The surface we followed on the target was a stretch of beta strands bordered by loops, with a short piece of helix to one side. It offered a mixture of charged side chains, prolines and aromatic rings. The target was aminodeoxychorismate lyase from the Aspergillaceae, possibly just one domain of it, and the design was a minibinder of 81 residues.

The target sequence: MSTTQVPDSASNFEIFSSLRYDPRLPLAVAENPDSYPEPSNSPYYLLAYHRDRLIAAARHFKWDEALLKAPLWSQGDVDSLKEFLDPKIPEKDKPWRLRIAIVSNGQPSCQVAPTAPIDPCNLLIPSLRPVTDAPIWKVYVDSEEITPSGFTTHKTSSRDDYNAARLRVGINSPTETAEVLMVNRNGEVMEGSITTPYFRSRGSTQSESRPSWITPPLSSGGNAGTTRRYALDQGFCIERIFRKDELVDGEDCWLSNGVRGFMRGVVVLTR

The starting binder: MDFLNLSSLKGLGPSEEDIKEFFDFFTDFYAEVFDYFFDNYEPSSKEFEAFYKEMEELFEEMLEMFKKDPKKFFKFMKKKK

The two are predicted to dock like this:
């Protein structure tokens, strides 16, 4: 690998985590609170997992010394983070997308954007009940392979590989909900460009007596997504190396992220 | 002006009913715009700030139209769908 640095703007990056604020989330969680991580009464989707992911990324880039001096990050619970976020919410009865960012000196920021309402059940583990009227995402796979790095295993503003992958498969249509699967140099699916993917189990009929969803392991090079952690903790999926050549055109899959929750997908291998 | 906050729009001339309708329309419209932006492009903080500033300028332009004639504004917005 070349040690030549990218332009100065690429070396000046931030760690971030995007999450949903949804005033309807606590009521949905209250129906089955044991199936959702604490705090169960929070409108901030998977808040504790987002805090953990930000701290883990800061430790990886060796920013944690500065970050953990502040009470916001040094406390063992999410209350300080909640207090930081609460004044950012423009209208408490509407959903919002929050982008929490940290720079190398530990300085936090939060940017807020409106986001469309969804059925709050989409934020919970998928069930056997019918899915709501959410769009089905077209899931493409990148034609190029990438080398995993700290910028694929952690959420940062350094996203050139992800942006290039989306352009290569033609995700630039304003009317299309679409994703691209990222692939490492061993031909293993890492993650989606903005989501965690979940594929149906593979194997013989005896091995398939426990059908479940599979998601790529972190060893394939993707990030430790908050909804990925949620799905694993709740037994929705298991980790398994999933190769690009195991994809089947037209097969159903799931996608997830911290803003939209769980989304249905369909794999598209032909254009 | 903070286009994400209903309270920032109070006292601008039009009725409270018209102001709430305007706010709800723009919140719904911008929810789609920002969702599209984030689904197709994961911005840095600086890129988000630049996009936000553009949306703020557009909001201010539309707010001036609304303040002048709310009925004409809503008729205009129906055509732009």
């Amino acid at each position: 690998m070349s040690t030549t640095q990218v332009p100065d703007s690429a070396s000046n990056f931030e760690i971030f985590s995007s999450l949903r604020y949804d005033p309807r989330l606590p009521l949905a969680v209250a129906e089955n609170p044991d199936s959702y991580p604490e705090p169960s009464n929070s409108p901030y989707y998977l808040l504790a997992y987002h805090r953990d992911r930000l701290i883990a990324a800061a430790r990886h880039f060796k920013w944690d010394e500065a970050l953990l001096k502040a009470p916001l990050w040094s406390q063992g619970d999410v209350d300080s983070l909640k207090e930081f976020l609460d004044p950012k919410i423009p209208e408490k009865d509407k959903p919002w997308r929050l982008r929490i960012a940290i720079v190398s000196n530990g300085q936090p920021s939060c940017q807020v954007a409106p986001t469309a309402p969804i059925d709050p059940c989409n934020l919970l583990i998928p069930s056997l009940r019918p899915v709501t009227d959410a769009p089905i995402w077209k899931v493409y796979v990148d034609s190029e392979e990438i080398t995993p790095s700290g910028f694929t295993t952690h959420k940062t503003s350094s996203r050139d590989d992800y942006n290039a992958a989306r352009l290569r498969v033609g995700i630039n249509s304003p009317t299309e909900t679409a994703e691209v699967l990222m692939v490492n140099r061993n031909g293993e699916v890492m993650e989606g460009s903005i989501t965690t993917p979940y594929f149906r189990s593979r194997g013989s009929t005896q091995s398939e007596s426990r059908p479940s969803w599979i998601t790529p392991p972190l060893s394939s090079g993707g990030n430790a997504g908050t909804t990925r952690r949620y799905a694993l903790d709740q037994g929705f999926c298991i980790e398994r190396i999933f190769r690009k050549d195991e994809l089947v055109d037209g097969e159903d899959c799931w996608l997830s992220n911290g803003v939209r929750g769980f989304m249905r997908g369909v794999v598209v291998l032909t254009r | 002006m903070d286009f994400l906050n209903l309270s920032s729009l109070k006292g601008l001339g039009p009725s409270e009913e018209d102001i709430k309708e305007f706010f709800d329309f723009f919140t719904d419209f911008y929810a789609e715009v920002f969702d599209y932006f984030f689904d197709n492009y994961e911005p840095s903080s600086k890129e988000f700030e630049a996009f936000y500033k553009e949306m703020e300028e557009l909001f201010e332009e539309m707010l001036e139209m609304f303040k002048k004639d709310p009925k004409k504004f809503f008729k205009f917005m129906k055509k732009k769908k």

Every structure here, and every effect on binding, was predicted by computation rather than measured. The binder met the target through an N-terminal loop, its first helix, a connecting loop and the start of its second helix. Each trial changed the binder and was compared with the best design up to that point, which we'll call the parent.

## Trial 1: D35E

The predicted interface for D35E was likely worse than the parent's. In the first helix, D35 had formed a salt bridge with the target's R97, rested against T115, and hydrogen-bonded to T115 and the backbone of A116. Glutamate kept the hydrogen bonds, gave up the close fit against T115, and paired with R260 instead of R97. The charge was the same, so the extra methylene probably carried it too far for this site.

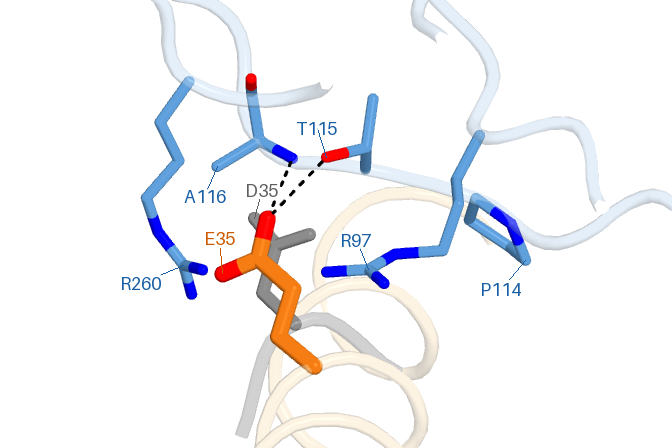
D35E beside the target's R97, T115, A116 and R260, with the old side chain gray, the new one orange and target residues blue. These views use one predicted model apiece and draw its polar contacts as dashes; the discussion ignores those that don't recur across predictions.

## Trial 2: L4Y/D35K/Y52W

Introduced into the parent, L4Y/D35K/Y52W produced a large loss in predicted binding, and the complex could not be modelled reliably. In the parent, L4 of the N-terminal loop nestled against the target's P90, W96 and P114, while Y52 in the second helix only grazed V112. D35K put a positive charge where an acid had paired with the target's R97. Repulsion was a plausible cause, but either enlarged side chain could have contributed.

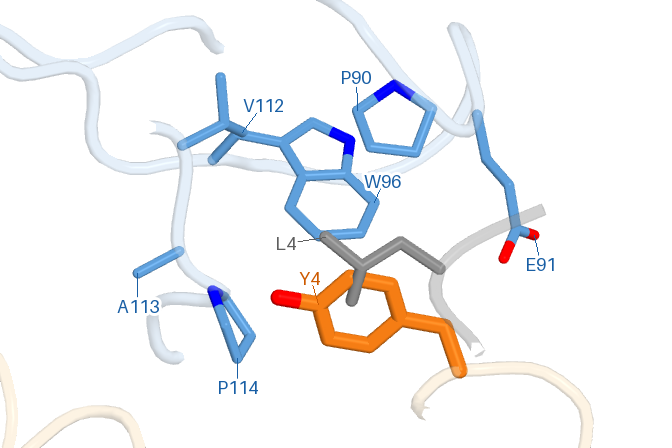
L4Y among the target's P90, E91, W96 and P114.

## Trial 3: Y36A

Relative to the parent, Y36A made an essentially equivalent binder in the prediction. Y36, in the first helix, had leaned on the target's P174, and alanine still reached that proline. The ring apparently added little, and we stayed with the parent.

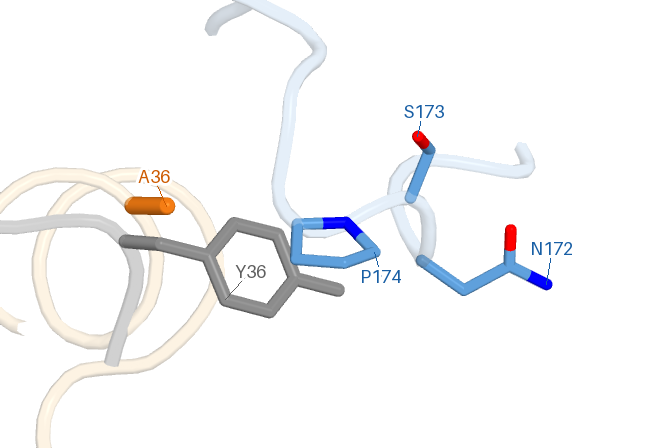
Y36A next to the target's N172, S173 and P174.

## Trial 4: F23L

For F23L, the computed outcome was negative for binding. From the first helix, the ring of F23 had lain against the target's E91 and K94, whereas leucine found no lasting contact. The binder's T27 picked up a hydrogen bond to K94, but L6 lost its backbone hydrogen bond to E91, and D24 its salt bridge with K94. The broad ring may have steadied this loop of the target for its neighbors.

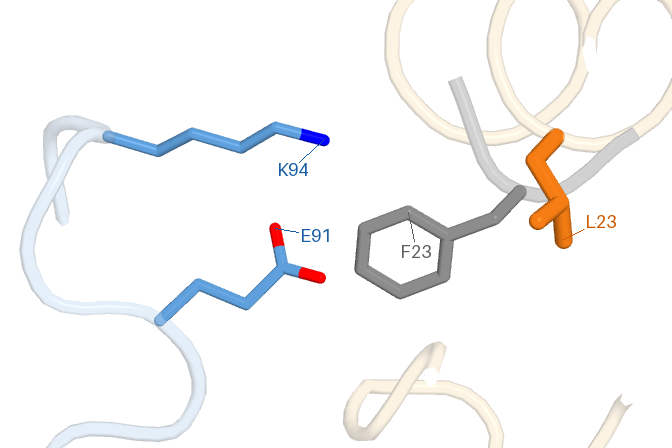
F23L with the target's E91 and K94.

## Trial 5: D39N

The modelled interface for D39N was likely on a par with the parent's. Near the end of the first helix, asparagine preserved the contact with the target's W137 and the backbone hydrogen bond to R166, and turned the salt bridge with R260 into a hydrogen bond. The binder's D35 and S45 lost links to R97 and E14, respectively, at no evident cost. A neutral polar group seemed sufficient here, but the parent kept D39.

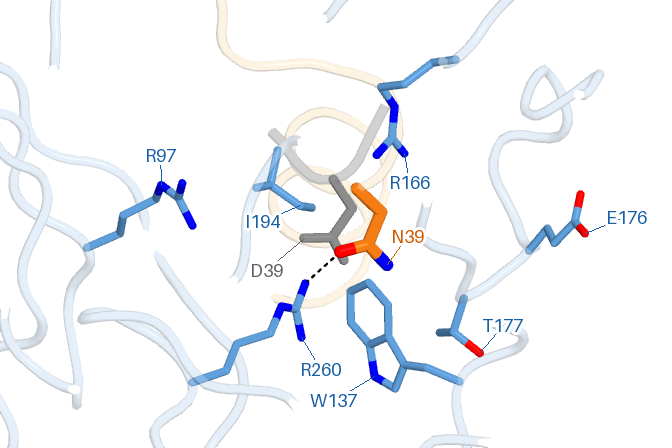
D39N surrounded by the target's W137, R166, I194 and R260.

## Trial 6: T27D

Putting T27D into the parent brought a loss in predicted binding. T27, in the first helix, had rested on the target's K94, and aspartate made a salt bridge with it. That sounds attractive, but the binder's D24 lost its own bridge to the same lysine, and F23 came away from E91 and K94. The new acid seemed merely to take over a neighbor's partner, and contacts gained farther along the helix did not compensate.

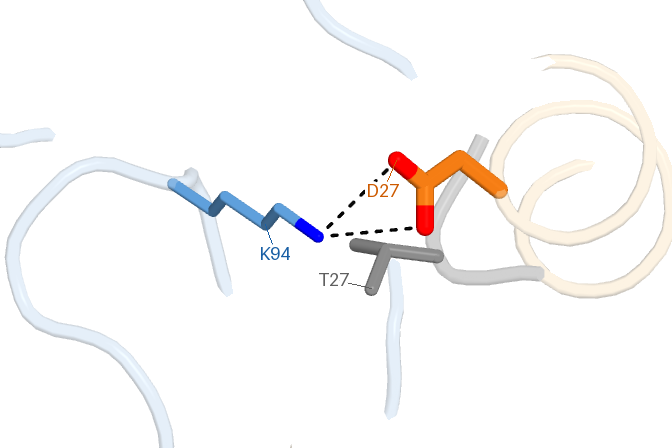
T27D facing the target's K94.

## Trial 7: F48N

Compared with the parent, F48N gave a poorer predicted binder. F48, in the second helix, had covered Q111 and A113 on a target strand, and asparagine offered only a hydrogen bond to Q111. The binder's connecting loop also rearranged: E42 left the target's F16, and P43 and S45 lost backbone hydrogen bonds to R99 and E14. Despite some new contacts nearby, a small polar group was apparently a poor substitute for nonpolar cover.

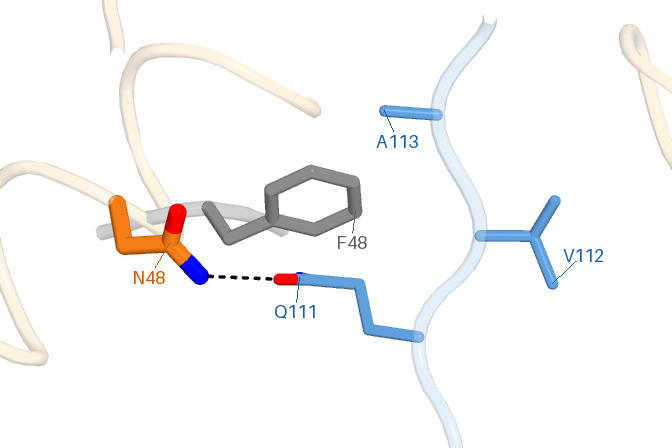
F48N over the target's Q111, V112 and A113.

## Trial 8: T27L

For T27L, the computed result was positive for binding. Threonine had touched only the target's K94, while leucine lay against both K94 and W96. Farther away, the binder's Y36 added a contact with S173. A lysine has a hydrocarbon stem as well as a charge, and leucine probably benefited from covering that stem and the tryptophan together, without competing with D24 as aspartate had. This design became the parent.

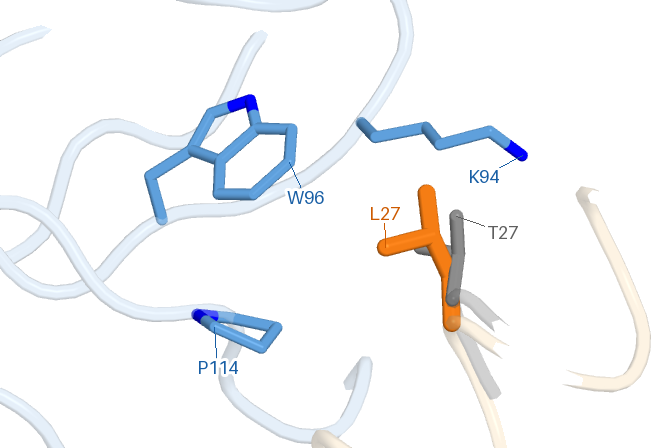
T27L alongside the target's K94, W96 and P114.

## Trial 9: N5S/L6Q/L27R

The interface predicted for N5S/L6Q/L27R was likely worse than that of the new parent. In the binder's N-terminal loop, N5 had rested on the target's P90, and L6 had made a backbone hydrogen bond to E91. Their replacements only brushed E91. Arginine at 27 left K94 and W96, lying against P95 and P114 and hydrogen-bonding to the backbone of P95 and T115. Either the loosened loop or the loss of leucine 27 could have been responsible.

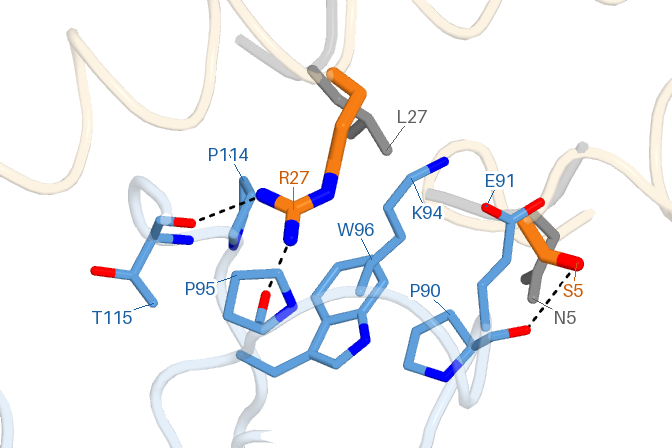
L27R and N5S near the target's P90, E91, K94, P95, W96, P114 and T115.

## Trial 10: A31Y/F34D/F38M

Added to the parent, A31Y/F34D/F38M caused a large drop in predicted binding and left no trustworthy model of the complex. All three positions lay along one face of the first helix. A31 had sat against the target's P114 and T115, F34 against A113 and P114, and F38 against R97. Crowding by tyrosine and an acid on a nonpolar patch were both plausible problems, but we could not apportion the blame.

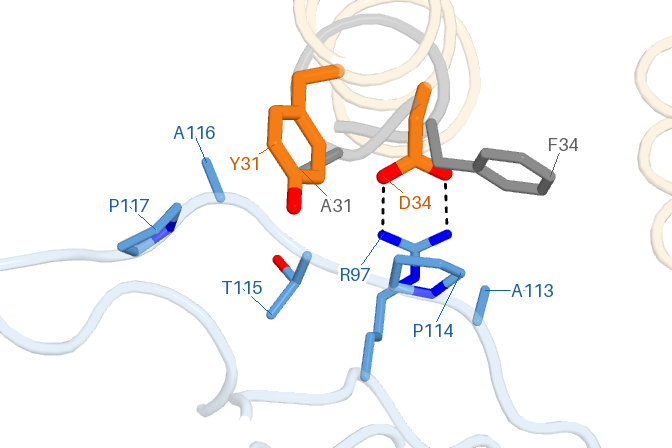
A31Y and F34D by the target's R97, A113, P114, T115 and A116.

## Trial 11: N5W

Against the parent, N5W made a much poorer binder in the model. Asparagine had touched the target's P90, but tryptophan settled nowhere on the target. Its neighbors suffered too, with L4 losing the target's P114 and L6 its backbone hydrogen bond to E91. The bulky ring may have dislodged the N-terminal loop.

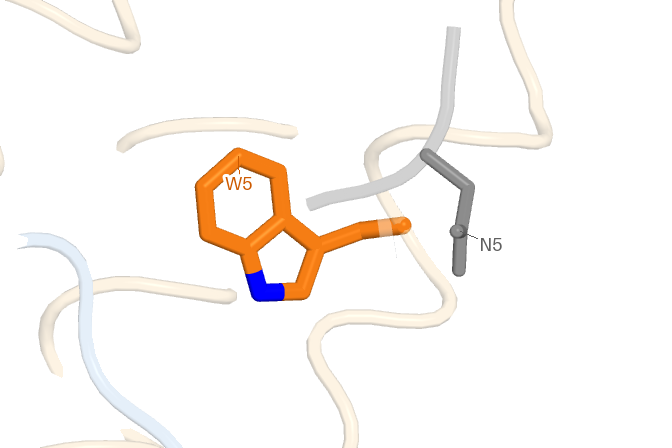
N5W with the old binder laid onto the new pose, and no target residue near enough to draw.

## Trial 12: N5K/V33I/N40E

The computed outcome of N5K/V33I/N40E favored binding. Lysine at 5 kept the contact with the target's P90, and position 33 in the first helix had no persistent target contact before or after. At the end of that helix, N40 had only skimmed the target's R166, I171, N172 and S173, whereas glutamate formed a salt bridge with R166. That pairing was the most visible explanation, though it was never tested alone. All three changes went forward into the new parent.

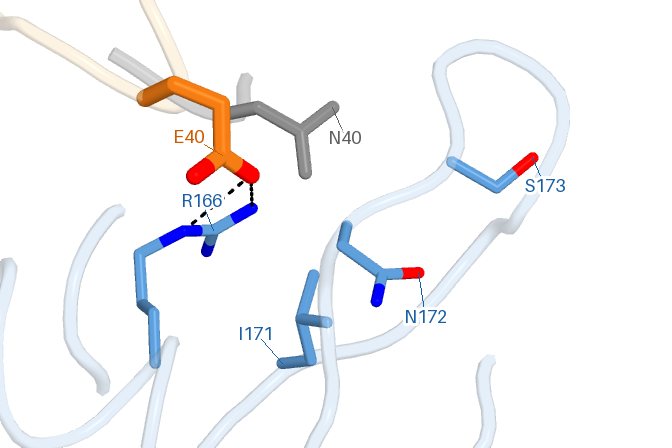
N40E near the target's R166, I171, N172 and S173.

## Trial 13: S7K/D39E/E49R

The predicted interface for S7K/D39E/E49R was likely equal to the parent's. Position 7 in the N-terminal loop stayed at the fringe of the target's E91, and position 49 in the second helix lost a faint contact with Q111. Glutamate at 39 kept I194 and the salt bridge with R260, added a bridge to R97, and dropped the backbone hydrogen bond to R166. Contacts around the binder's S45 and F48 shifted too. The exchanges may have balanced out, and the parent stood.

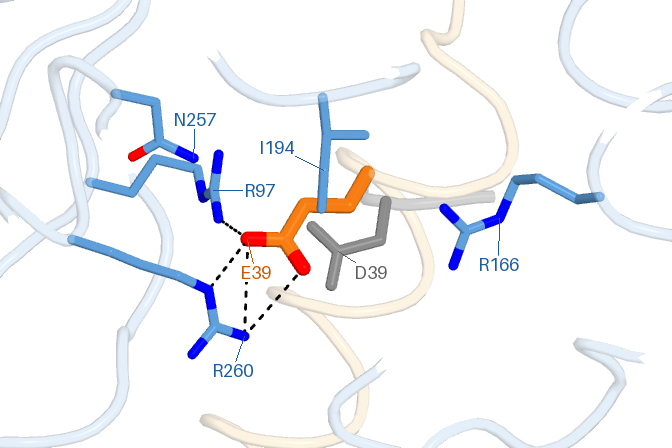
D39E among the target's R97, R166, I194 and R260.

## Trial 14: A31L

Introduced into the parent, A31L produced a large loss in modelled binding. Leucine retained alanine's contacts with the target's P114 and T115 and even reached A116, while the binder's F48 lost A113. These contacts alone hardly explained so large a fall. One reading was that alanine let the helix lie close to the target and leucine wedged it away, which would also fit the earlier variant containing A31Y.

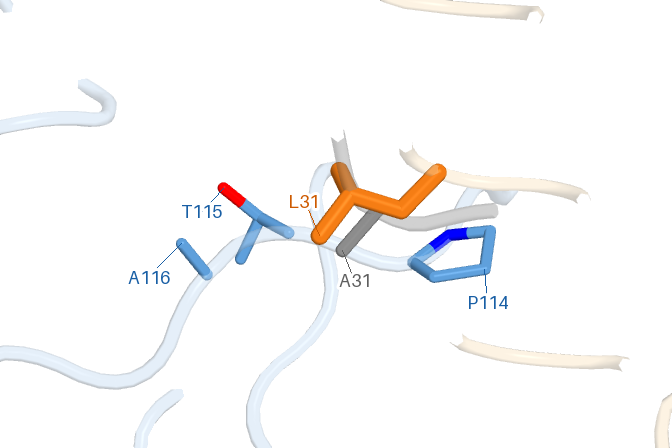
A31L against the target's P114, T115 and A116.

## Trial 15: K5N/L27T/E40N

Relative to the parent, K5N/L27T/E40N gave a weaker predicted binder. These changes restored three starting residues, leaving only V33I. Position 5 loosened from the target's P90, position 27 kept K94 but lost W96, and position 40 lost its salt bridge with R166. This supported the value of the three parent residues as a group, without separating their shares.

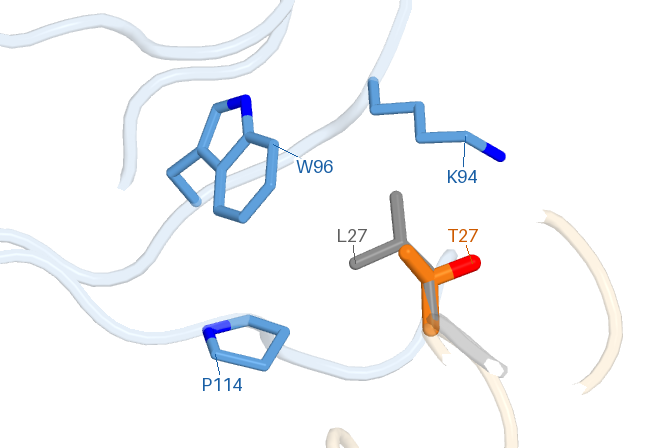
L27T beside the target's K94, W96 and P114.

## Trial 16: E42W

For E42W, the computed effect on binding was flat. In the connecting loop, E42 had lain against the target's F16 and R159 and formed a salt bridge with that arginine. Tryptophan lay against K155 and R159 instead. A broad ring against long basic side chains may have made up for the lost charge pair, but the parent retained glutamate.

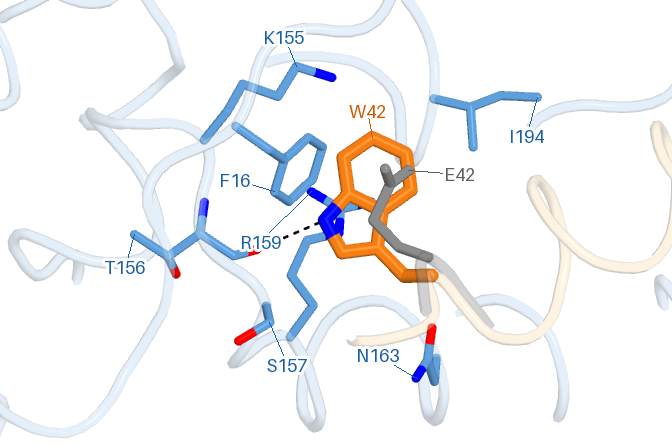
E42W near the target's F16, K155 and R159.

## Trial 17: K5F/A31L/F48T

The predicted interface for K5F/A31L/F48T was far worse than the parent's, with no dependable placement of the binder. The changes removed the lysine resting on the target's P90, enlarged the alanine against P114 and T115, and took away the ring covering Q111 and A113. A31L had been very costly by itself and might have sufficed, although the other two positions had also proved sensitive.

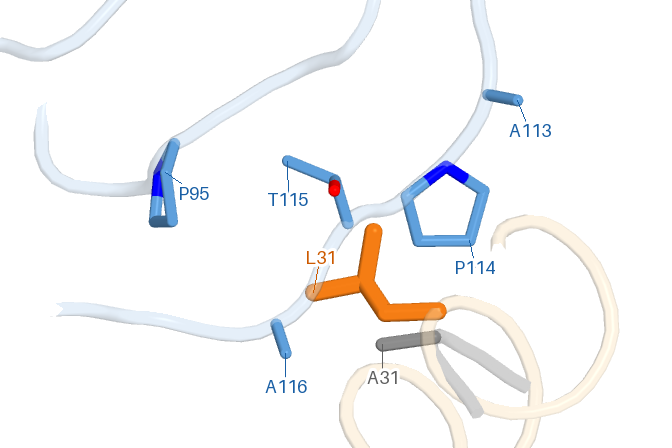
A31L near the target's A113, P114, T115 and A116, with the variant laid onto the earlier design's pose.

## What the target wanted

The best design was the one from trial 12, carrying N5K/T27L/V33I/N40E. It was predicted to bind far better than the starting design, with a confidently modelled interface.

Its sequence: MDFLKLSSLKGLGPSEEDIKEFFDFFLDFYAEIFDYFFDEYEPSSKEFEAFYKEMEELFEEMLEMFKKDPKKFFKFMKKKK

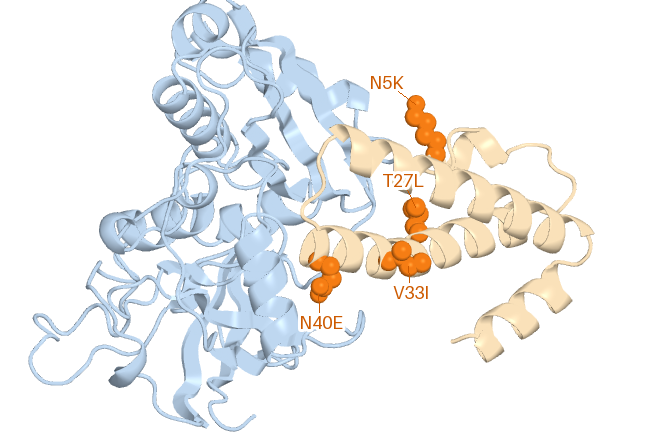
The whole final complex, with the target pale blue, the binder pale orange and side chains that differ from the start as orange spheres.

The predictions favored a close, largely nonpolar fit along the target's stretches from P90 to W96 and from Q111 to T115. On the binder, that meant phenylalanine at 23, leucine at 27 against the target's K94 and W96, a small alanine at 31, and phenylalanine at 48. The binder's L4, F34 and F38 also lined the interface, though none was changed alone.

Around that fit, the predictions favored acids matched to the target's basic residues: the short D35 for R97 and, less firmly established, D24 for K94 and E40 for R166. Binder positions 36, 39 and 42 accepted the substitutions tried with little predicted effect.

The things to avoid, on these predictions, were bulk at binder position 31, a large ring at 5, a longer acid at 35, a smaller side chain at 23 or 48, and an acid at 27 competing for the target's K94. A new contact was not enough in itself when it came at the expense of those around it.